The target is the bacterial PTS sugar transporter subunit IIA.

Target sequence: MRIWKLIETKDIFLNMTIPDKDAIIRYIAETCKNHGIVADQELLYQGLQQREQTMSTGIGNGIAIPHTTNPEASQPTVIFIHLKKPVDFESIDNRPVDIIVAIVIPDEQINLHLQILARISRLCSKPDFLESIRCANSPESLHDIIREMEEKLVNY

Starting minibinder sequence: NMYYYEVLRFAKDLRRRFKEAGNPEYKDIIEDIEEMIRFLERNPGASDRKLNEIMIFLRVLRLIL

A model of the two together, with the target as the first chain:
């Protein structure tokens, strides 16, 4: 599994201004509807919100990974958002979030959920990866950086 | 280093929680966590930078639970 193949440049949003956690979750659901991944934006929004309510996906160091399964999704979808101003995401380290990696998984593909999160854990653990996201100037350049860094992890 | 012990305890607790879940699909995740525990035990002088890398890795894996 290579997560860079799941990320399209249209799913990368840089230097965004989004006012709060709820608005971020709504933006993710709206993006999925606009890209034809789901028809019911509200169902997806509720799934993302319900997952957040059990335990915040703000894992520290400015990163949040909102995620849910969804019956309308036909393939895993990864959406990347870099926020111009960090937003409170109720993160475990009490620091605001500027990097969002959103994941929507088809209901019947639970094994892919495990693989995607494990791969993201290795990428997000690297400070160079986080810095590259924060400094990226275009979706295309960020996608290239993600691909290059993920391929380095696989070869070890 | 107090942070070293925090990271090691978090890793061991996370390993226990995945094992207690009893899901055979978690085998590779448990092995990844065990690799991190072995690294920590072999490197009690690990830098705060390396400790933070491990903590982020573990915190993302915890999202699976």
């Amino acid at each position: 599994m290579r997560i860079w193949k799941l990320i399209e440049t249209k799913d990368i949003f840089l230097n965004m201004t989004i006012p709060d956690k709820d608005a971020i979750i709504r933006y993710i659901a709206e993006t999925c509807k606009n890209h034809g991944i789901v028809a019911d934006q509200e169902l997806l929004y509720q799934g993302l919100q319900q997952r957040e309510q059990t335990m915040s996906t703000g894992i520290g160091n400015g990163i949040a990974i909102p995620h849910t399964t969804n019956p309308e999704a036909s393939q895993p979808t990864v959406i990347f958002i870099h926020l111009k101003k960090p937003v409170d995401f109720e993160s475990i380290d009490n620091r605001p979030v500027d990097i969002i990696v959103a994941i929507v998984i088809p209901d019947e593909q639970i094994n892919l959920h495990l693989q995607i999160l494990a791969r993201i854990s290795r990428l997000c653990s690297k400070p160079d990866f986080l810095e590259s996201i924060r400094c990226a100037n275009s979706p295309e350049s960020l996608h290239d950086i993600i691909r290059e860094m993920e391929e380095k992890l696989v070869n070890y | 280093n107090m942070y070293y012990y925090e990271v090691l305890r978090f890793a061991k607790d996370l390993r226990r929680r995945f094992k207690e879940a009893g899901n055979p699909e978690y085998k590779d995740i448990i092995e990844d966590i065990e690799e991190m525990i072995r690294f920590l035990e072999r490197n009690p002088g690990a830098s705060d930078r390396k400790l933070n890398e491990i903590m982020i890795f573990l915190r993302v894996l915890r999202l699976i639970l």

All structures and binding effects described here are inferred by computation, not observed in experiments.

## Design 1: Glu35→Trp

The predicted affinity with Glu35→Trp shows a decline from the starting design. Glu35, on the binder's second helix, forms a salt bridge with target Arg122. Tryptophan gives that up to rest against target Tyr156, apparently too little return for the lost charge pair. Glu35 stays.

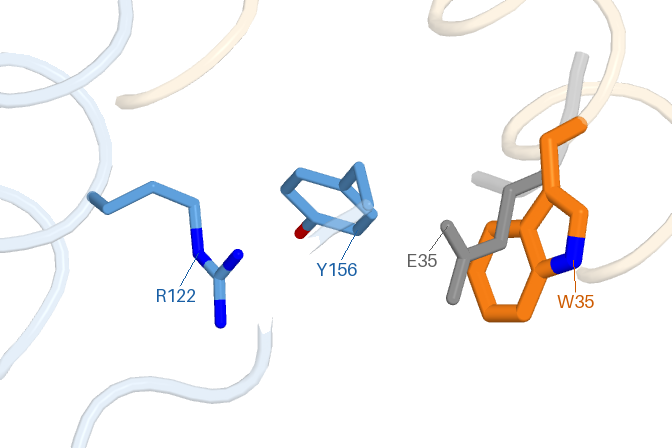
Glu35→Trp, with the old side chain in gray, the new one in orange, and target Arg122 and Tyr156 in blue. The close-ups each come from a single predicted structure, whose polar contacts are dashed; the text counts only contacts that most of the models share.

## Design 2: Arg59→Ile

Basically, Arg59→Ile pushes predicted binding sharply downward. From the binder's third helix, Arg59 lies against target Ile59 and Ile92 and hydrogen-bonds to the backbone of that Ile59. Isoleucine keeps the packing, but its side chain cannot donate a hydrogen bond, a likely cause of the drop. Losses elsewhere include the salt bridge from binder Asp32 to target Arg122. Arg59 is retained.

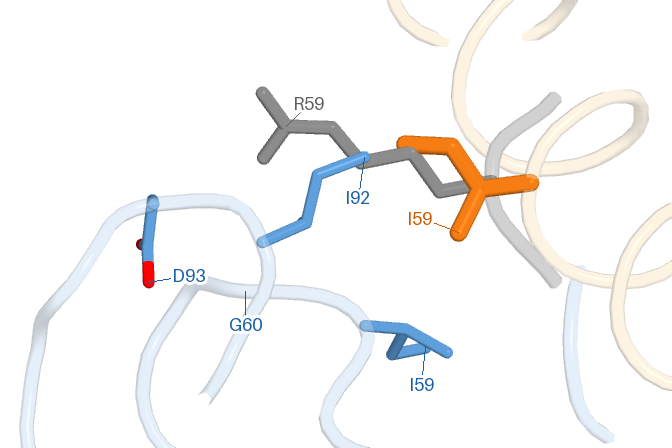
Binder Arg59→Ile beside target Ile59, Gly60, Ile92 and Asp93.

## Design 3: Glu25→Ala

Following Glu25→Ala, modelled binding is essentially unaltered. Glu25, on the binder's second helix, only grazes target Asn111 and Leu114, and alanine does the same. The carboxylate seems to contribute little, and the starting design remains the best design so far.

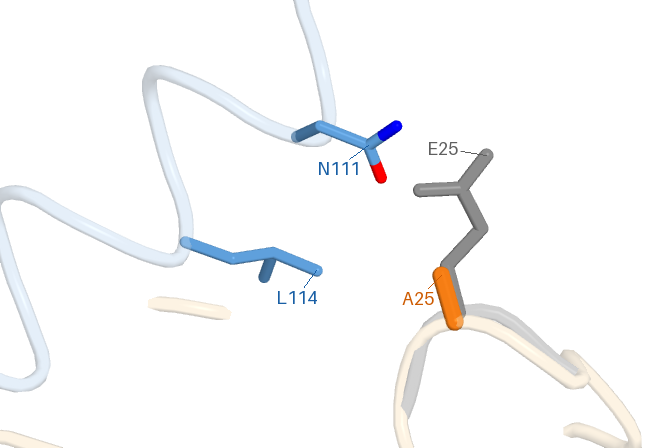
Glu25→Ala near target Asn111 and Leu114.

## Design 4: Glu25→His

Glu25→His is worth a look, because it hardly moves predicted binding. Histidine makes closer contact with target Asn111 and hydrogen-bonds to it. Such a bond may merely replace one with water, so a new contact need not bring a gain. The mutation is not kept.

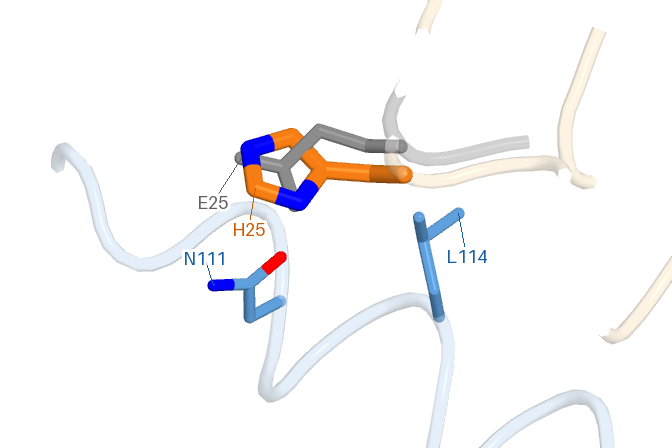
Glu25→His with target Asn111 and Leu114.

## Design 5: Val60→Ile

For Val60→Ile, computed affinity improves over the best design so far. Val60, on the binder's third helix, sits in a largely hydrophobic patch formed by target Ile59, Ile65, Leu117, Ile120 and Ser121. Isoleucine exchanges the Leu117 and Ile120 contacts for one with target Cys124. It is branched like valine but a carbon larger, and may fill the space more snugly. Ile60 is carried forward.

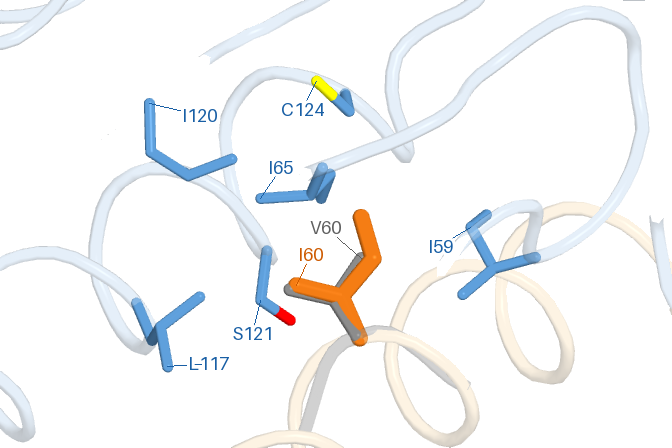
Val60→Ile among target Ile59, Ile65, Leu117, Ile120, Ser121 and Cys124.

## Design 6: Ile64→Phe

Ile64→Phe moves expected binding downward. Near the end of the binder's third helix, Ile64 touches target Leu114 and Leu117. Phenylalanine keeps Leu117 but leaves Leu114 for target His67 and His113. Meanwhile, binder Ile60 loses target Cys124 and binder Leu61 loses target Ala118, suggesting that the bulky ring disturbs how the helix sits. Ile64 stays.

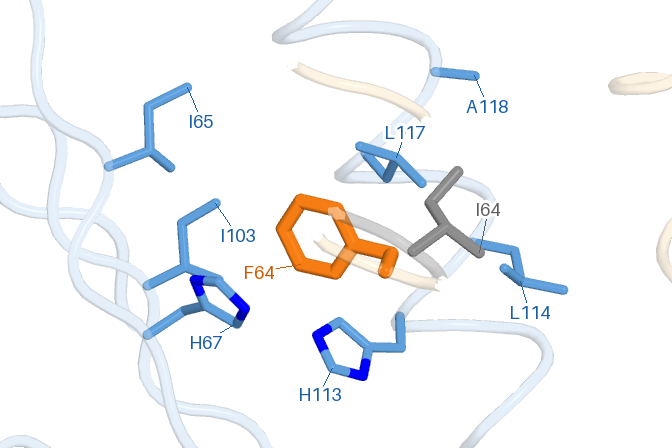
Ile64→Phe amid target His67, His113, Leu114 and Leu117.

## Design 7: Phe57→Glu

After Phe57→Glu, predicted binding is about the same. Phe57, on the binder's third helix, leans on target Ser121 and Arg122. Glutamate preserves those contacts, adding a salt bridge to Arg122 and a hydrogen bond to target Tyr156. However, binder Asp32 loses its own bridge to Arg122, and binder Ile60 parts from target Cys124. Gains and losses may cancel, and the mutation is not adopted here.

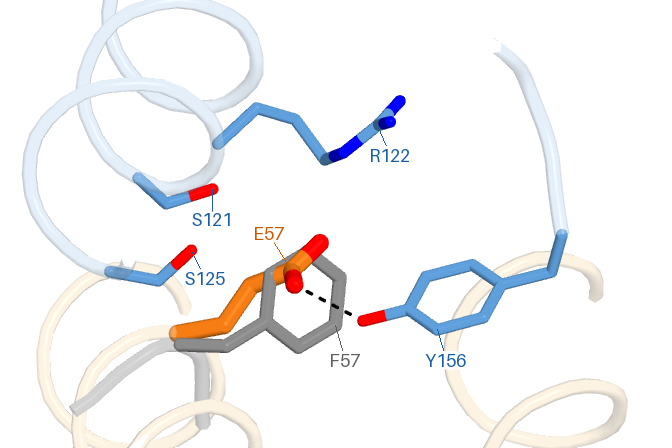
Phe57→Glu facing target Ser121, Arg122, Ser125 and Tyr156.

## Design 8: Asp32→Glu and Ile60→Val

Pairing Asp32→Glu with Ile60→Val deserves a look, because it impairs modelled binding. On the binder's second helix, the longer Glu32 still bridges to target Arg122. Valine at binder position 60 regains target Leu117 and loses Cys124. Undoing the earlier isoleucine gain is a plausible cause, although the effect of Glu32 is not isolated. Neither mutation is kept.

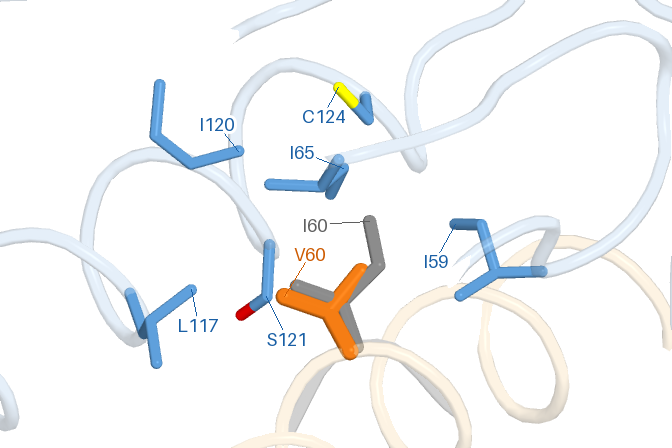
Ile60→Val with target Ile59, Ile65, Leu117, Ser121 and Cys124.

## Design 9: Glu25→Leu

The affinity prediction for Glu25→Leu is an improvement over the best design so far. In that design, binder Glu25 rests against target Asn111, whereas leucine meets target Leu114. A nonpolar pairing could help, but this small shift in contacts does not firmly explain the gain. Leu25 joins Ile60 in the design carried forward.

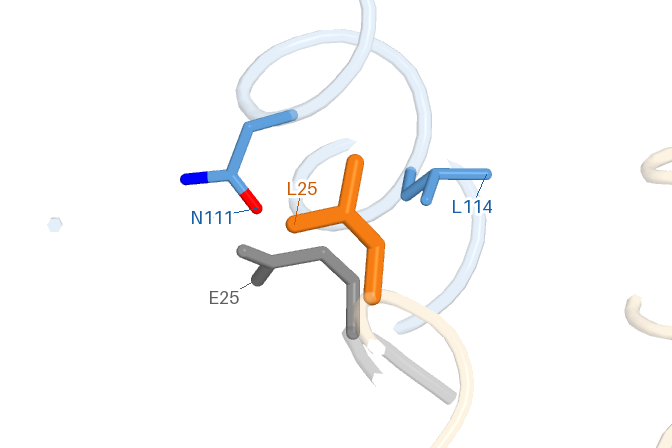
Glu25→Leu alongside target Asn111 and Leu114.

## Design 10: Tyr26→Gln and Leu63→Glu

Together, Tyr26→Gln and Leu63→Glu push predicted binding far downward. Tyr26, on the binder's second helix, contacts target Leu114, while Leu63, on its third, nestles among target Thr57, Ile59, Ile65 and His67. The mutant cannot be placed reliably on the target, so its contacts are unknown. Burying a charge among isoleucines is probably costly, but losing the aromatic ring may matter too. Both mutations are dropped.

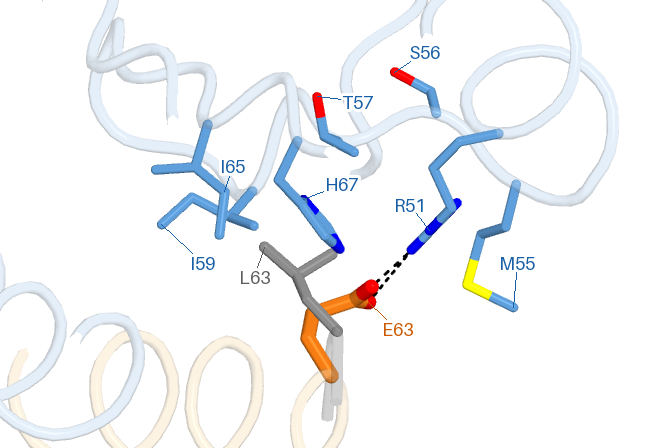
Leu63→Glu with target Arg51, Thr57, Ile59, Ile65 and His67.

## Design 11: Asp32→Gln and Phe57→Glu

Following Asp32→Gln and Phe57→Glu, computed binding is enhanced. Binder Glu57 again forms a salt bridge with target Arg122 and a hydrogen bond with target Tyr156. Binder Gln32, replacing the aspartate that bridged to Arg122, lies against that arginine and hydrogen-bonds to target Ser121. Binder Glu35, Met36 and Phe39 also gather around Tyr156, although binder Ile60 loses target Cys124.

Phe57→Glu alone makes little difference in design 7, so a neutral residue at position 32 may spare Glu57 from competing for the arginine. Asp32→Gln is not tested alone, so the credit belongs to the pair. Both are carried forward.

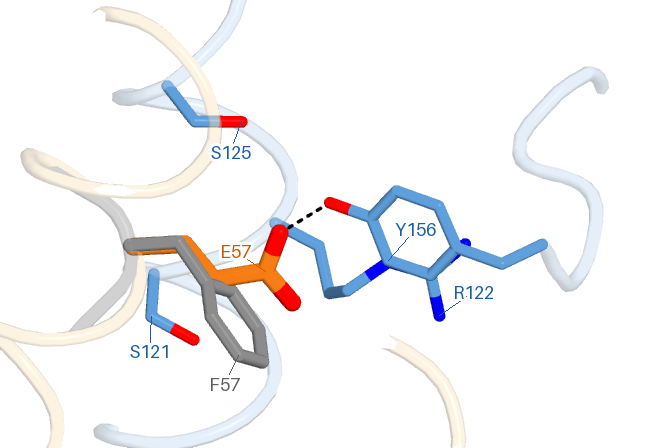
Phe57→Glu beside target Ser121, Arg122, Ser125 and Tyr156.

## Design 12: Glu57→Asp

Glu57→Asp merits attention, because it severely impairs predicted binding. No trustworthy bound arrangement emerges to show the new contacts. Aspartate has the same charge but is a carbon shorter, so it may fail to reach target Arg122 and Tyr156 as glutamate does. It is also less favorable in a helix. Glu57 stays.

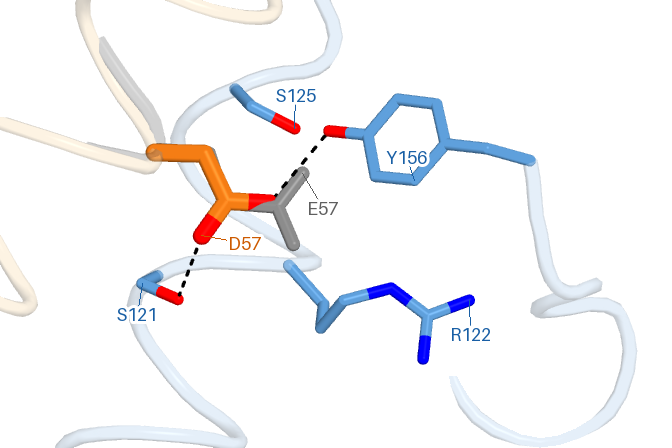
Glu57→Asp with target Ser121, Arg122, Ser125 and Tyr156.

## Design 13: Ile56→Val and Leu61→Glu

Expected affinity with Ile56→Val and Leu61→Glu shows a steep decline from the best design so far. Both lie on the binder's third helix. Valine keeps target Ser125 and trades target Asn61 for Cys124. Leu61 covers target Ala118 and Ser121, whereas glutamate finds no lasting partner. Binder Gln32 also loses its hydrogen bond, and binder Glu35 and Met36 leave target Tyr156. A charge probably suits the surface at Ala118 poorly, though either mutation could contribute. Neither is kept.

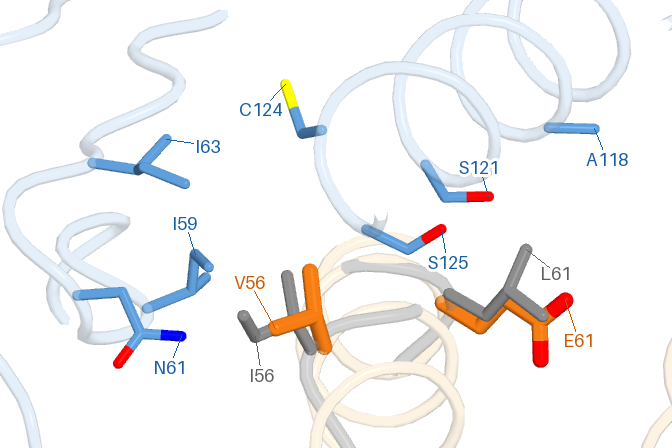
Ile56→Val and Leu61→Glu near target Asn61, Ala118, Ser121, Cys124 and Ser125.

## Design 14: Glu53→Val

Basically, Glu53→Val sends modelled binding downward. Glu53, on the binder's third helix, touches target Ser125 and Pro127 and forms a salt bridge with target Lys126. Valine preserves the packing without the bridge, which points to the charge as the useful feature. Glu53 is retained.

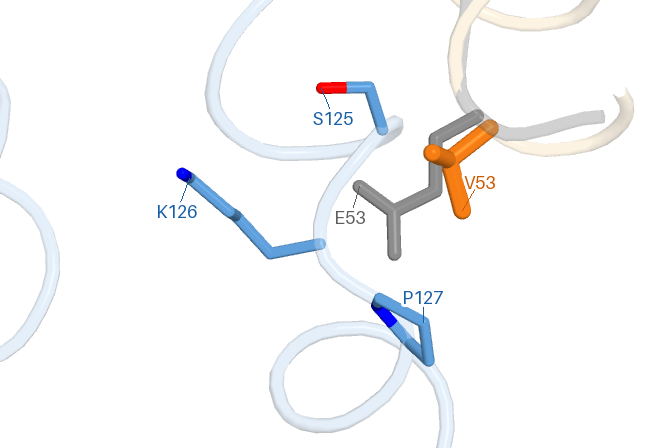
Glu53→Val next to target Ser125, Lys126 and Pro127.

## Design 15: Leu25→Ser

Following Leu25→Ser, predicted binding is little changed. In the best design so far, binder Leu25 now rests on target Asn111, and serine hydrogen-bonds to that residue instead. A small polar side chain doing about as well argues against a strict need for hydrophobicity here. Leu25 stays.

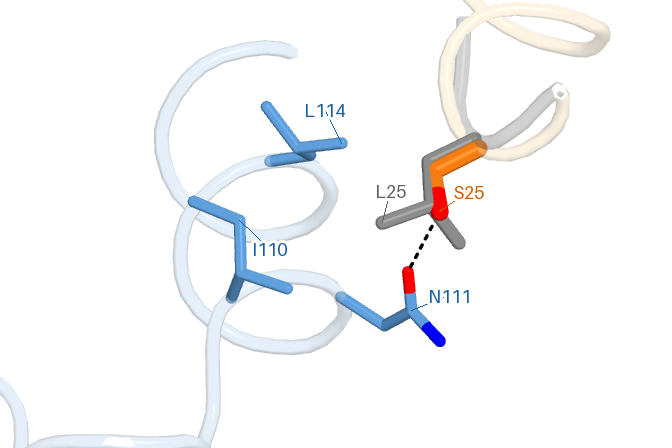
Leu25→Ser near target Ile110, Asn111 and Leu114.

## Design 16: Asn52→Trp

Asn52→Trp is worth examining, because it weakens computed binding. Asn52, on the binder's third helix, just brushes target Asn61, and tryptophan makes no consistent target contact. Binder Ile60 gains target Ile120, but binder Glu35, Met36 and Phe39 all lose target Tyr156, so the cost may be indirect. The mutation is dropped.

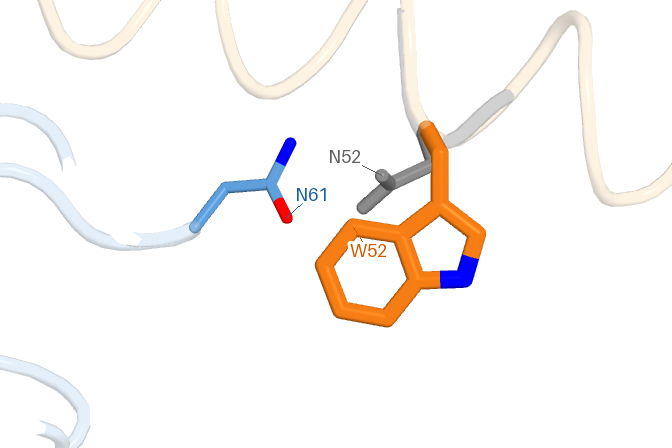
Asn52→Trp with target Asn61.

## Design 17: Glu35→Asp

Predicted affinity with Glu35→Asp shows no real departure from the best design so far. Binder Glu35 now touches target Asn155 and Tyr156, and the shorter aspartate keeps only Tyr156. The Asn155 contact appears dispensable, and shortening the acid is tolerated far better than at binder position 57. Glu35 remains.

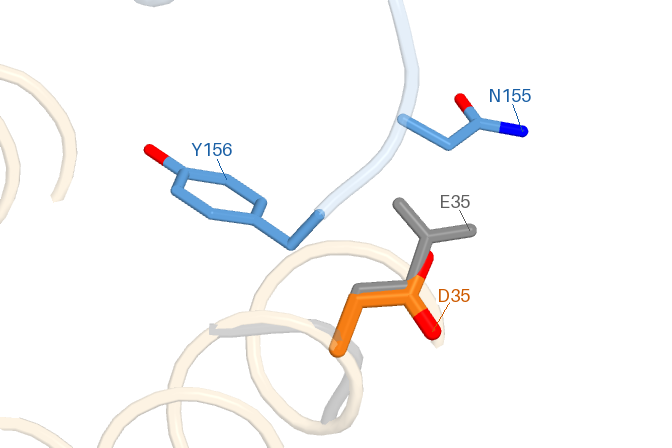
Glu35→Asp beside target Asn155 and Tyr156.

## Design 18: Ile29→Met

Ile29→Met moves expected binding neither clearly up nor down. Ile29, on the binder's second helix, scarcely reaches target Leu114, while methionine extends across target Leu114, Gln115 and Ala118. The contacts do not explain why this added packing brings no gain. Ile29 stays.

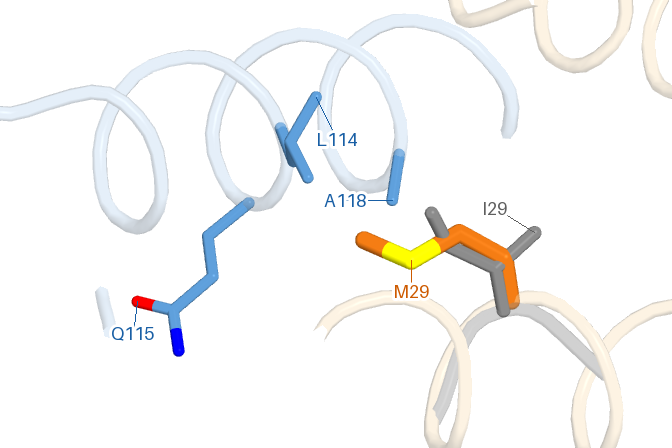
Ile29→Met against target Leu114, Gln115 and Ala118.

## What this target wants from a binder

The best design overall is design 11, carrying Glu25→Leu, Asp32→Gln, Phe57→Glu and Val60→Ile. It is predicted to bind far better than the start, and its interface is modelled with confidence.

Final sequence: NMYYYEVLRFAKDLRRRFKEAGNPLYKDIIEQIEEMIRFLERNPGASDRKLNEIMIELRILRLIL

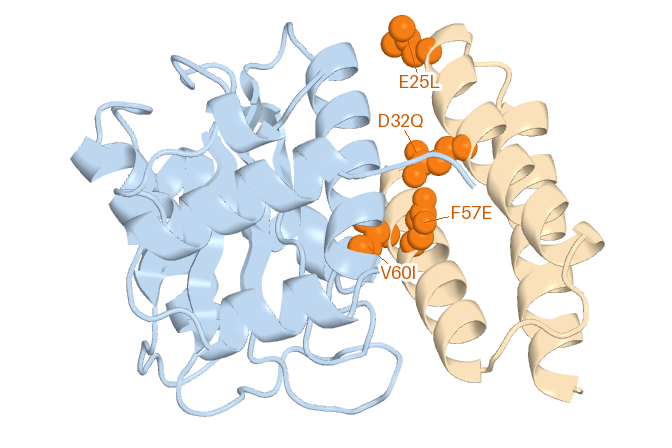
The final complex, with the target in pale blue, the binder in pale orange and the side chains that differ from the start as orange spheres.

The predictions favor a third helix that presents aliphatic side chains to the surface around target Ile59, Ile65, Leu117 and Ala118. On the binder, isoleucine is preferred to valine at position 60 and to phenylalanine at 64. Leucines at 61 and 63 seem worth preserving, though that evidence comes from paired mutations.

Around this core, they favor specific polar partners: binder Arg59 for the backbone of target Ile59, binder Glu53 for target Lys126, and binder Glu57, together with Gln32, for target Ser121, Arg122 and Tyr156. Binder positions 25 and 29 are more forgiving, with leucine preferred to glutamate at 25, and position 35 accepts either acid.

The changes to avoid in the binder, as predicted, are tryptophan at 35 or 52, nonpolar replacements for Glu53 or Arg59, a shorter acid at 57 and, probably, negative charge at 61 or 63.